# Designing a minibinder against a bacterial pyridoxamine 5'-phosphate oxidase family protein

The target is a pyridoxamine 5'-phosphate oxidase family protein from bacteria; the sequence here may be one domain of it.

Target sequence: MRGLIENKRVELPKEEALQLLQAGKVAHVATVDEDGYPYVIPFVYIHDGGKKLYLHIGNIRESHFWSNIKSNPKVSIEVSEMGDLHPGKKYACQSALVYTSVVLFGQVKHITDDSMKEWFFDRLLEKYGDPNWEFEKKGYPILPKIELFEVDIENITGKENLGMYH

The binder is a 68-residue minibinder of two helices joined by a loop.

Starting design: MSERLAFKRQVLLAALSYKRRRLERLIELFRSDGLTEQERRLVGRDIRQAIRKIRRTRRELAAVEAQM

Here is the predicted structure of the unmutated complex.
């Protein structure tokens, strides 16, 4: 069964993991609070194709996230894409979900530069928006009330399952 | 400005590169020995879905490039 186990769950080359990260839509970002509890929330994000990933918060809704990274800048981030479940050959527990996922570890740095915040919002509109949208583009959000963060990616792995039980 | 779409283009190119490699792996799996008839049918459906997603991404890329 030369390829079946390898094809059910294949570790992706780093280049593909970075490509999936760059093209992905939602990142689930894990931080740790002062009591040691994990805290996971979804973000839109900007990945530069390399070692940097950018997140933002409004100062009220993500204050738990901000508090956590002030005490511990280490994060883990997951991006995934789900497909269909393939039924098992004989038993339900042999069913396998089609998916791809990327997990990274890194450390967060707070970015206070307003030109970086403007850069980030421009990239968000490019990535998540539609090139046919037309706006009177006369300003950015209230920049002092937005916190920007840079994640330095220390480790990234990707995995996939093509819907095969192993 | 002309560069305001360059990042979108970069994102779409990354998506295409990844999706094409994934499609290649799906085709390899489809051709492999040891699949049941049902498994081959399901992988074939996944291949068709992957092709549709690649086409959609290529259309998006073409629209971006037409505006640059």
């Amino acid at each position: 069964m030369r390829g079946l186990i390898e094809n059910k769950r294949v570790e992706l080359p780093k280049e593909e993991a970075l490509q999936l990260l760059q093209a992905g839509k939602v990142a689930h970002v894990a931080t740790v609070d002062e009591d040691g509890y994990p805290y996971v929330i979804p973000f839109v994000y900007i990945h530069d194709g390399g070692k940097k990933l950018y997140l933002h918060i409004g100062n009220i809704r993500e204050s738990h996230f901000w508090s956590n990274i002030k005490s511990n800048p280490k994060v883990s981030i997951e991006v995934s894409e789900m497909g269909d479940l393939h039924p098992g050959k004989k038993y339900a527990c042999q069913s396998a979900l089609v998916y791809t996922s990327v997990v990274l570890f890194g450390q967060v740095k707070h970015i206070t530069d307003d030109s970086m915040k403007e850069w980030f919002f421009d990239r968000l509109l490019e990535k998540y928006g539609d090139p046919n949208w037309e706006f009177e583009k006369k300003g950015y959000p209230i920049l002092p009330k937005i916190e920007l963060f840079e994640v330095d990616i220390e480790n990234i792995t990707g995995k996939e399952n093509l819907g095969m039980y192993h | 400005m002309s560069e305001r779409l360059a990042f979108k283009r970069q994102v779409l190119l990354a998506a295409l590169s990844y999706k094409r490699r994934r499609l290649e792996r799906l085709i390899e799996l489809f051709r492999s020995d040891g699949l049941t008839e049902q498994e081959r049918r399901l992988v074939g459906r996944d291949i068709r879905q992957a092709i549709r997603k690649i086409r959609r991404t290529r259309r998006e890329l073409a629209a971006v490039e037409a505006q640059m």

Both the structures and the effect of every mutation come from a structure prediction model's view of the interface, not from experiments.

In the starting model, helix 1 does most of the touching. Near its beginning, binder F7 sits against the target's I46, R123 and E126, and K8 lies along E126. Further on, Y18 meets L20 and T100, R22 and R25 form salt bridges with E160 (R25 also with E16), and L26 and L29 cover L162. The loop places T36 on K89. In helix 2, E39 pairs with K89, L42 rests on H86 and P87, and Q67 hydrogen-bonds to N132.

## 1. A14G, L29I and E39H

A14 and L29 lie in helix 1, where A14 contacts the target's Q19 and Q22 and L29 contacts L162 and M164. E39, at the start of helix 2, forms a salt bridge with K89 and touches M164.

With A14G, L29I and E39H, the binder is predicted to bind the target less tightly than the starting design, which stays the best design so far. I29 keeps both its contacts, and H39 keeps M164 but swaps the K89 salt bridge for a hydrogen bond to the backbone of G163. G14 has little left on Q19, probably because glycine has no side chain to cover it. The three effects can't be separated.

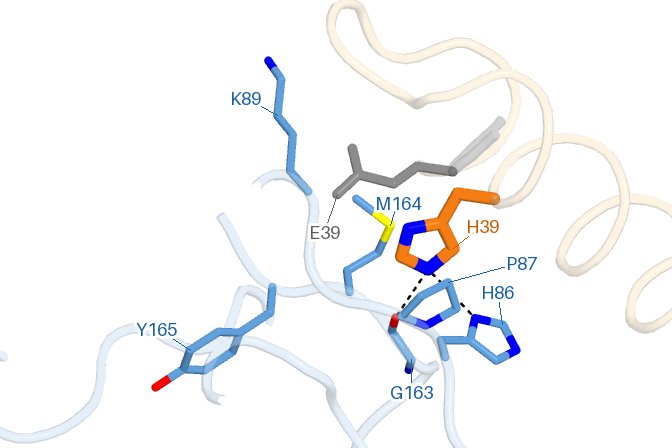
Close-up of E39H, with the old side chain in gray, the new one in orange, and target residues including K89, G163 and M164 in blue. These views use one predicted model apiece and draw its polar contacts as dashes; the text follows the consensus of the predictions, so the two can differ.

## 2. R21G and L42N

R21, midway along helix 1, packs against the target's E16. L42, in helix 2, covers H86 and P87.

With R21G and L42N in place, predicted binding falls, and the best design so far is unchanged. G21 hardly reaches E16, while N42 keeps H86 but loses P87. T36 also lets go of K89. Polar asparagine is likely a poorer partner for nonpolar P87 than leucine, though the candidate can't say which mutation costs more.

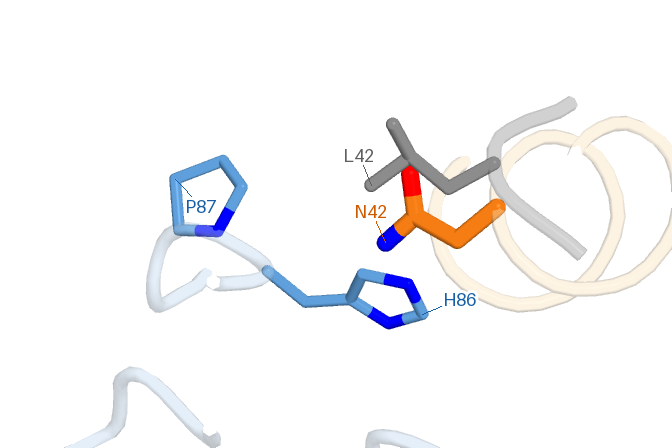
Close-up of L42N beside the target's H86 and P87.

## 3. Q10M and R25K

Q10 packs on the target's Q22 and hydrogen-bonds to the backbone of D48. R25, further along helix 1, forms salt bridges with E16 and E160 and also packs on E160.

Summary for Q10M and R25K: a large predicted setback, so neither is kept. M10 still covers Q22 but loses the D48 hydrogen bond. K25 keeps both salt bridges without the packing on E160, and Q67 loses its hydrogen bond to N132. Lysine matches arginine's charge but not its broad, flat end group, which may be part of the cost.

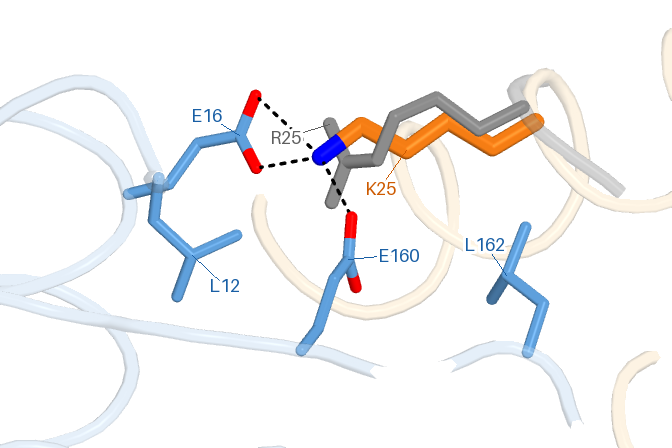
Close-up of R25K with the target's E16, E160 and neighboring residues.

## 4. L26Q and L29V

Both leucines sit near the end of helix 1. L26 covers the target's L162, and L29 covers L162 and M164.

For the L26Q and L29V variant, we'd expect binding to be about on par with the running best's, and the starting design is kept. Q26 still lies on L162, V29 holds M164 but not L162, and R22 moves onto L162. That added contact may make up for the smaller valine.

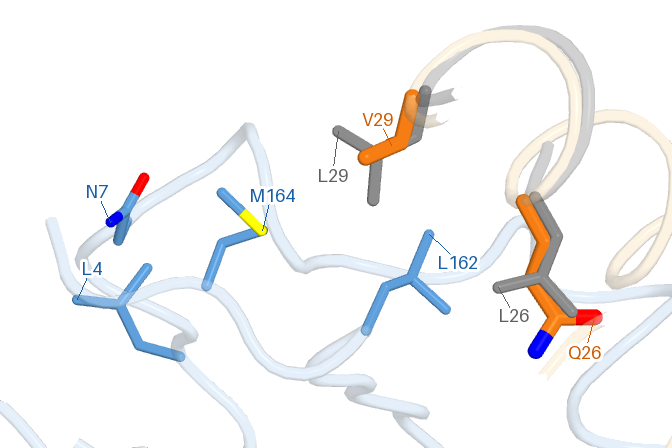
Close-up of L29V and L26Q with the target's L162 and M164.

## 5. S17G and Y18W

S17 hydrogen-bonds to the target's Q19. Next to it, Y18 packs on L20 and T100 and hydrogen-bonds to T100.

In this model, S17G and Y18W appear to leave the binder better at binding the target. Both are carried forward in the new best design so far. W18 now covers Q19, L20, E81 and T100, and its backbone hydrogen-bonds to Q19. G17 scarcely meets Q19, and R22 loses its salt bridge with E160. Tryptophan's larger aromatic surface probably helps, but the pair was only tested together.

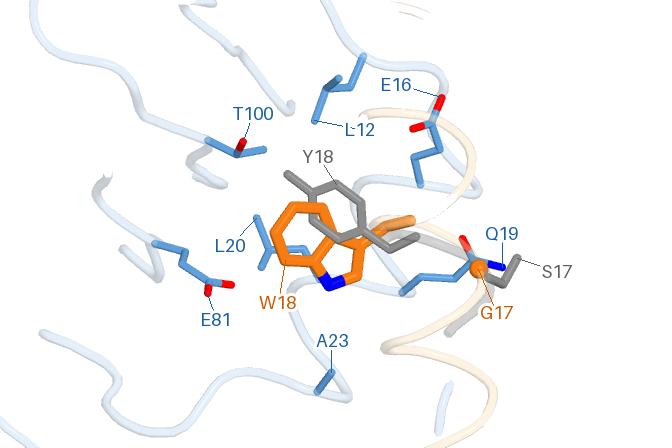
Close-up of Y18W and S17G with the target's Q19, L20, E81 and T100.

## 6. E39D and L42N

In the new best design, E39 packs on the target's M164, and L42 still covers H86 and P87.

When E39D and L42N are applied, contact with the target is predicted to weaken, so both are dropped. D39 keeps M164 and gains a hydrogen bond to H166. N42 again loses P87, and R45 loses its salt bridge with D84. As before, asparagine's polarity is a likely poor match for P87, although E39D may contribute.

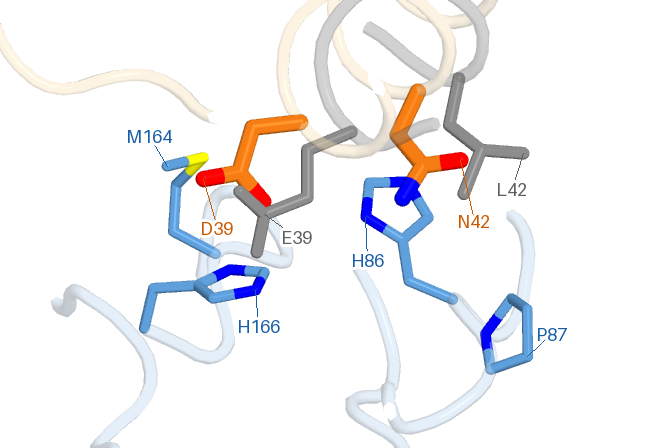
Close-up of E39D and L42N with the target's H86, P87, M164 and H166.

## 7. V11Y and R45L

V11, in helix 1, packs on the target's K127. R45, in helix 2, forms a salt bridge with D84.

With V11Y and R45L, the binder is predicted to bind the target much less tightly, and the best design so far stands. Y11 reaches A23 as well as K127, but L45 has no lasting contact. F7's backbone hydrogen bond to E126 and Q10's packing on Q22 also disappear. Uncharged leucine can't answer D84's negative charge, which may explain some of the loss.

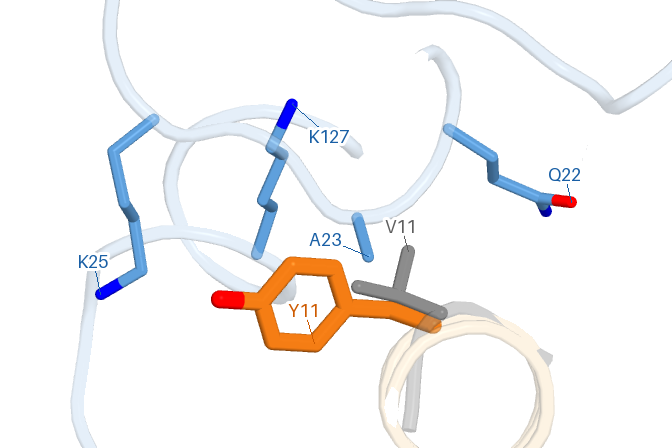
Close-up of V11Y with the target's Q22, A23, K25 and K127.

## 8. L5I, L29V and R45M

L5 opens the interface by packing on the target's P131. L29 covers L162 and M164, and R45 pairs with D84.

With L5I, L29V and R45M in place, predicted binding falls, and none is kept. I5 leaves P131, V29 only grazes L162, and M45 makes no lasting contact. R22 gains a hydrogen bond to T100. Methionine, like leucine before it, has no charge to offer D84, a plausible contributor among three changes.

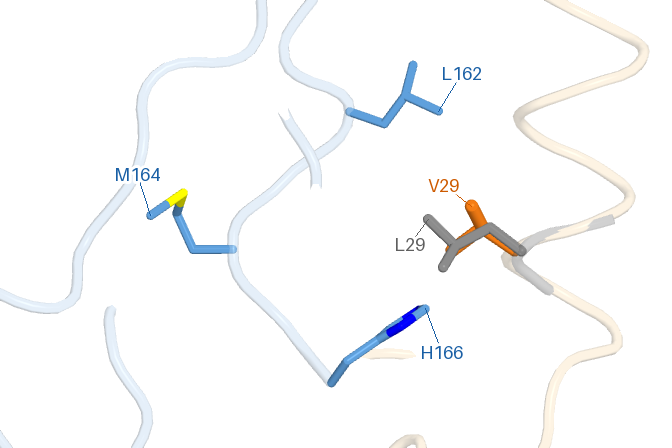
Close-up of L29V with the target's L162, M164 and H166.

## 9. F7R and L42Y

F7 packs on the target's I46, R123 and E126, and its backbone hydrogen-bonds to E126. L42 covers H86 and P87.

Summary for F7R and L42Y: a large predicted setback, and the best design so far remains in place. Y42 keeps both its contacts. R7 hydrogen-bonds to the backbone of H47 but loses I46 and sits close to R123. Two positive charges side by side probably repel, although L42Y isn't cleared of blame.

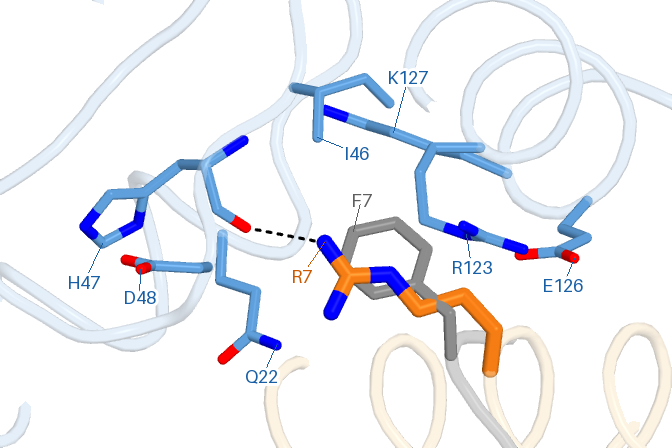
Close-up of F7R with the target's I46, H47, R123 and E126.

## 10. Q10M, V11G and T36I

Q10 covers the target's Q22 and hydrogen-bonds to the backbone of D48. V11 packs on K127, and T36, in the loop, packs on K89.

For the Q10M, V11G and T36I variant, we'd expect binding to be far weaker than the running best's, so all three are discarded. I36 holds K89, but M10 only brushes Q22 and G11 loses K127. K8 gains hydrogen bonds with E126. Removing valine's side chain probably leaves K127 less covered; how the loss divides among the three is unclear.

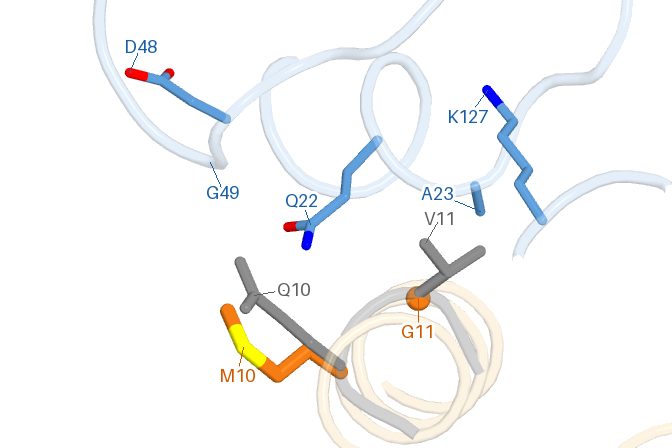
Close-up of Q10M and V11G with the target's Q22, A23, D48 and K127.

## 11. R25H and Q38W

R25 bridges the target's E16 and E160. Q38, at the start of helix 2, only grazes P87.

In this model, R25H and Q38W appear to leave the binder much worse at binding the target, and neither is carried forward. W38 packs on P87 and K89, but L42 loses P87 and R45 loses D84. H25 stays on E160 without its salt bridges, and R21 takes up E16. Histidine is mostly uncharged at neutral pH, so it probably suits these two glutamates less well than arginine.

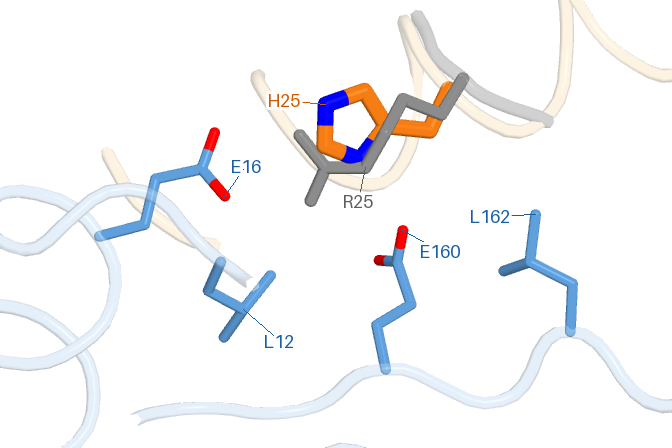
Close-up of R25H with the target's E16, E160 and neighboring residues.

## 12. R22M and G17H

In the best design so far, R22 lies loosely near the target's V98, T100, E160 and L162, while G17 only grazes Q19.

When R22M and G17H are applied, contact with the target is predicted to weaken, so the previous design is kept. M22 packs on L162, but H17 adds little and W18's backbone loses its hydrogen bond to Q19. Methionine also gives up a positive charge near E160, a possible reason for the drop.

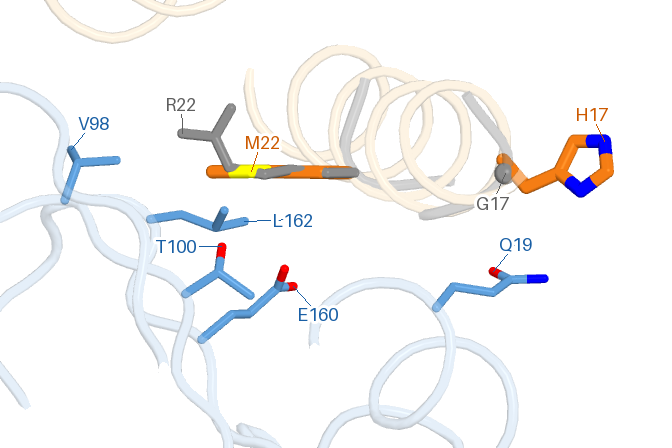
Close-up of R22M and G17H with the target's Q19, T100, E160 and L162.

## 13. F7P and K8H

F7 covers the target's I46, R123 and E126. K8 packs on E126 and hydrogen-bonds to the backbone of K127.

With F7P and K8H, the binder is predicted to bind the target far less tightly, and both are rejected. H8 stays on E126 but loses K127. P7 keeps R123 and E126 but loses I46 and the backbone hydrogen bond to E126. Proline is smaller than phenylalanine and not aromatic, so it probably fills this spot poorly.

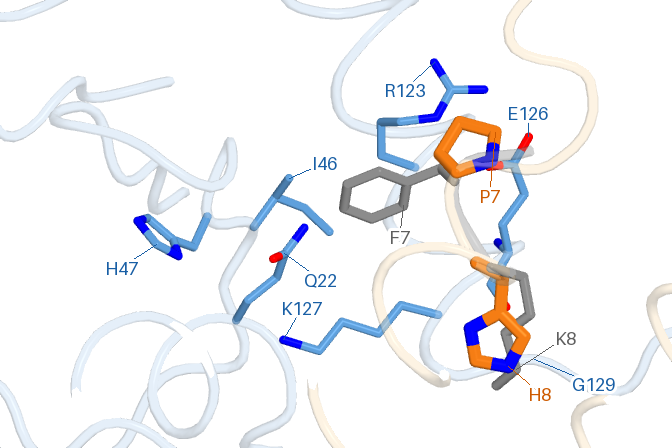
Close-up of F7P and K8H with the target's I46, R123, E126 and K127.

## 14. A6I and L26A

A6 only grazes the target's E126, and L26 covers L162.

With A6I and L26A in place, predicted binding stays about level, and the best design so far is retained. I6 finds no lasting contact and A26 hardly meets L162. F7's backbone loses E126, but R22 gains a hydrogen bond to T100 and a salt bridge with E160, which may offset the smaller alanine.

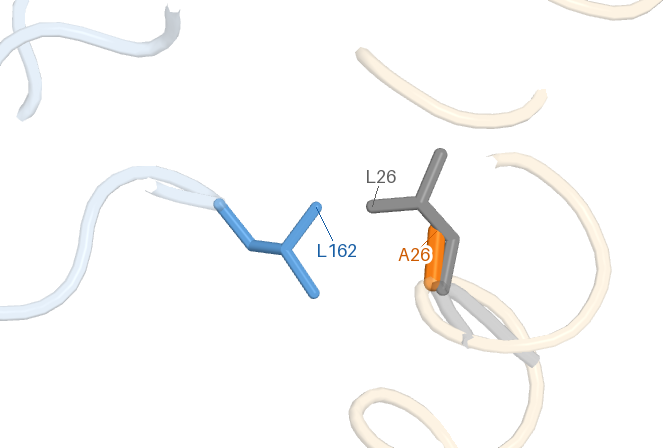
Close-up of L26A beside the target's L162.

## 15. Q10N, A15S and L26I

Q10 meets the target's Q22 and the backbone of D48, A15 grazes A23, and L26 covers L162.

Summary for Q10N, A15S and L26I: roughly neutral by prediction, so the best design so far doesn't change. N10 and I26 both loosen their contacts, and S15 still only grazes A23. F7 now reaches D48, and R22 hydrogen-bonds to T100. These gains may balance the losses.

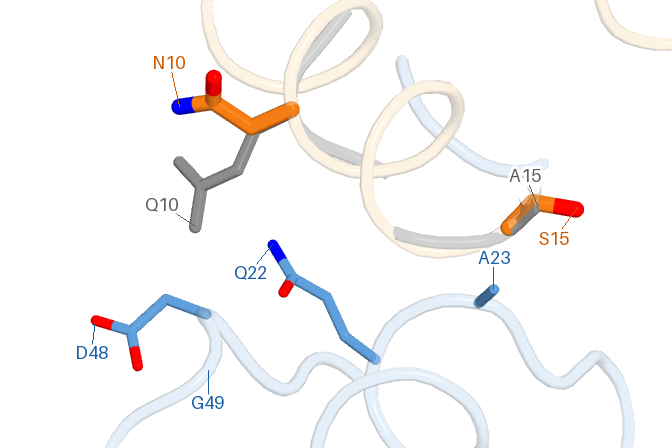
Close-up of Q10N and A15S with the target's Q22, A23, D48 and G49.

## 16. K8H, R45Q and D46L

K8 lies on the target's E126, R45 pairs with D84, and D46 hydrogen-bonds to H86.

For the K8H, R45Q and D46L variant, we'd expect binding to be weaker than the running best's, and the mutations aren't kept. The whole binder shifts. L46 packs on H86, A96 and L162, and Q45 on H86, while L26 leaves L162 and F7's backbone loses E126. With so much moving, the contacts don't single out a cause.

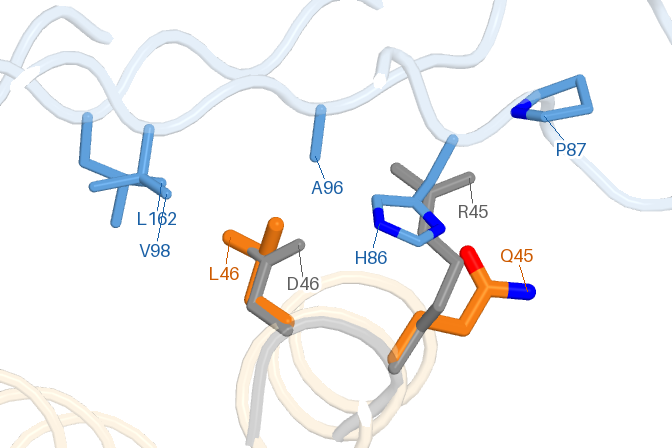
Close-up of D46L and R45Q with the target's H86, P87, A96 and L162, the old binder laid onto the new pose.

## 17. Q10V and R22L

Q10 covers the target's Q22 and hydrogen-bonds to the backbone of D48. R22 hovers near T100, E160 and L162.

In this model, Q10V and R22L appear to leave the binder worse at binding the target, so the best design so far holds. V10 only grazes Q22, and L22 makes no firm contact. R21 gains a salt bridge with E16. Leucine, like methionine, carries no charge for E160, which may matter here.

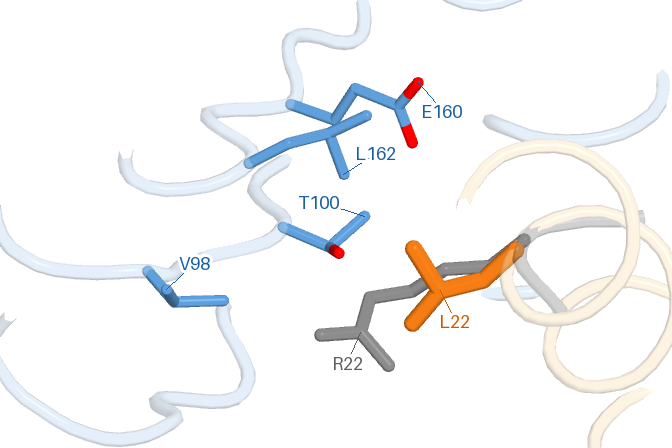
Close-up of R22L with the target's V98, T100, E160 and L162.

## 18. A6H, F7S and A15Y

A6 grazes the target's E126, F7 covers I46, R123 and E126, and A15 grazes A23.

When A6H, F7S and A15Y are applied, contact with the target is predicted to weaken, and all three are dropped. Y15 packs on A23, but H6 finds nothing lasting and S7 keeps only E126. W18 also leaves Q19. Serine is small and polar, so it probably can't replace phenylalanine against I46.

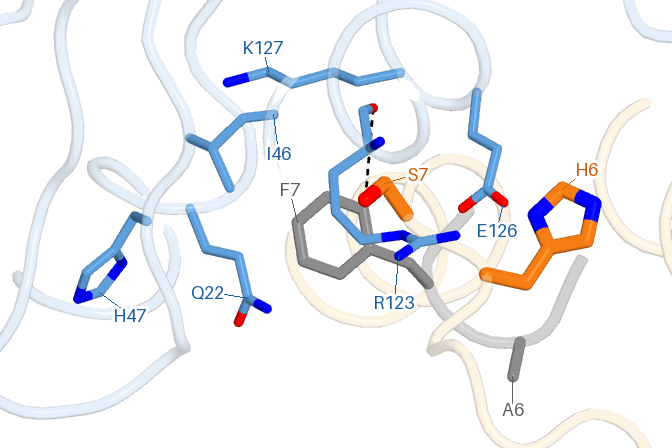
Close-up of F7S and A6H with the target's I46, R123, E126 and K127.

## 19. R21G, Q49S and Q67M

R21 packs on the target's E16. In helix 2, Q49 grazes D84 and Q67 grazes P131 and N132.

With R21G, Q49S and Q67M, the binder is predicted to bind the target more tightly, and all three are carried forward. M67 now packs on P131, K8 gains hydrogen bonds with E126, and R22 gains one to T100. G21 and S49 contribute little contact. Nonpolar methionine probably suits P131 better than glutamine, but no candidate isolates it.

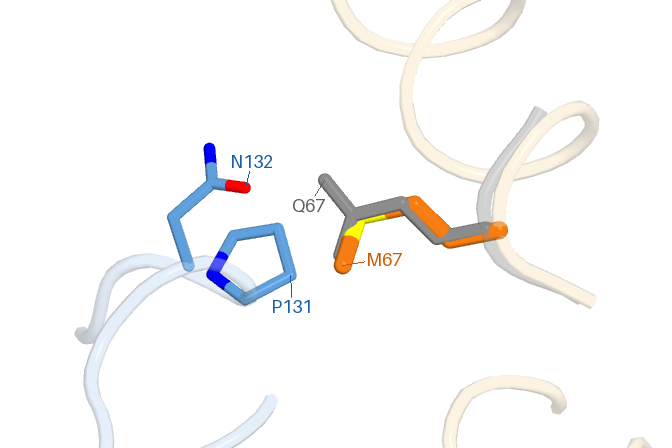
Close-up of Q67M with the target's P131 and N132.

## The final design

This last candidate is the overall best, predicted to bind better than the start. It carries S17G, Y18W, R21G, Q49S and Q67M.

Final design: MSERLAFKRQVLLAALGWKRGRLERLIELFRSDGLTEQERRLVGRDIRSAIRKIRRTRRELAAVEAMM

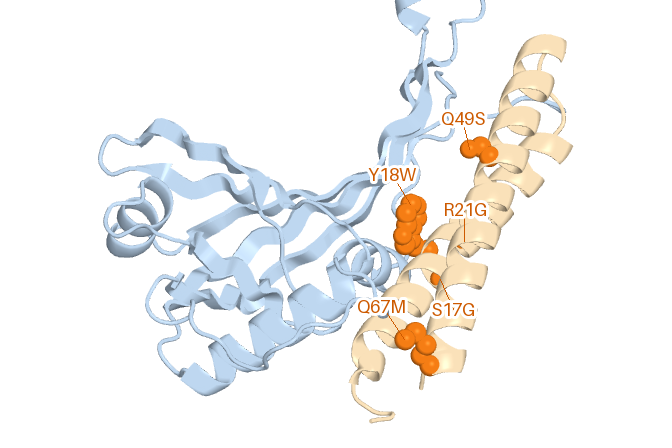
The whole final complex, with the target in pale blue, the binder in pale orange, and side chains that differ from the start as orange spheres.

## What this target wants from a binder

The predictions favor a large aromatic residue at position 7, against the target's I46, R123 and E126: arginine, proline and serine all do worse there, each alongside other mutations. They also favor tryptophan at 18, spread over Q19, L20, E81 and T100, though it was tested only with S17G.

Arginine looks best at 25, between E16 and E160, and at 22, near E160 and T100. Every replacement tried at either position falls behind, always in company. Position 45, near D84, shows the same pattern when its arginine is lost.

Leucine is favored at 42, over H86 and P87; asparagine trails twice. Valine at 11 outdoes both tyrosine and glycine, and methionine at 67 may help by covering P131. Position 26 is forgiving, since glutamine, alanine and isoleucine all come out about level. Position 10 accepts asparagine, while candidates with methionine or valine there fall behind.

The things to avoid are a positive charge beside R123, uncharged residues facing the acidic patches, and polar side chains over P87. Because every candidate combines mutations, these remain leanings that single changes would need to test.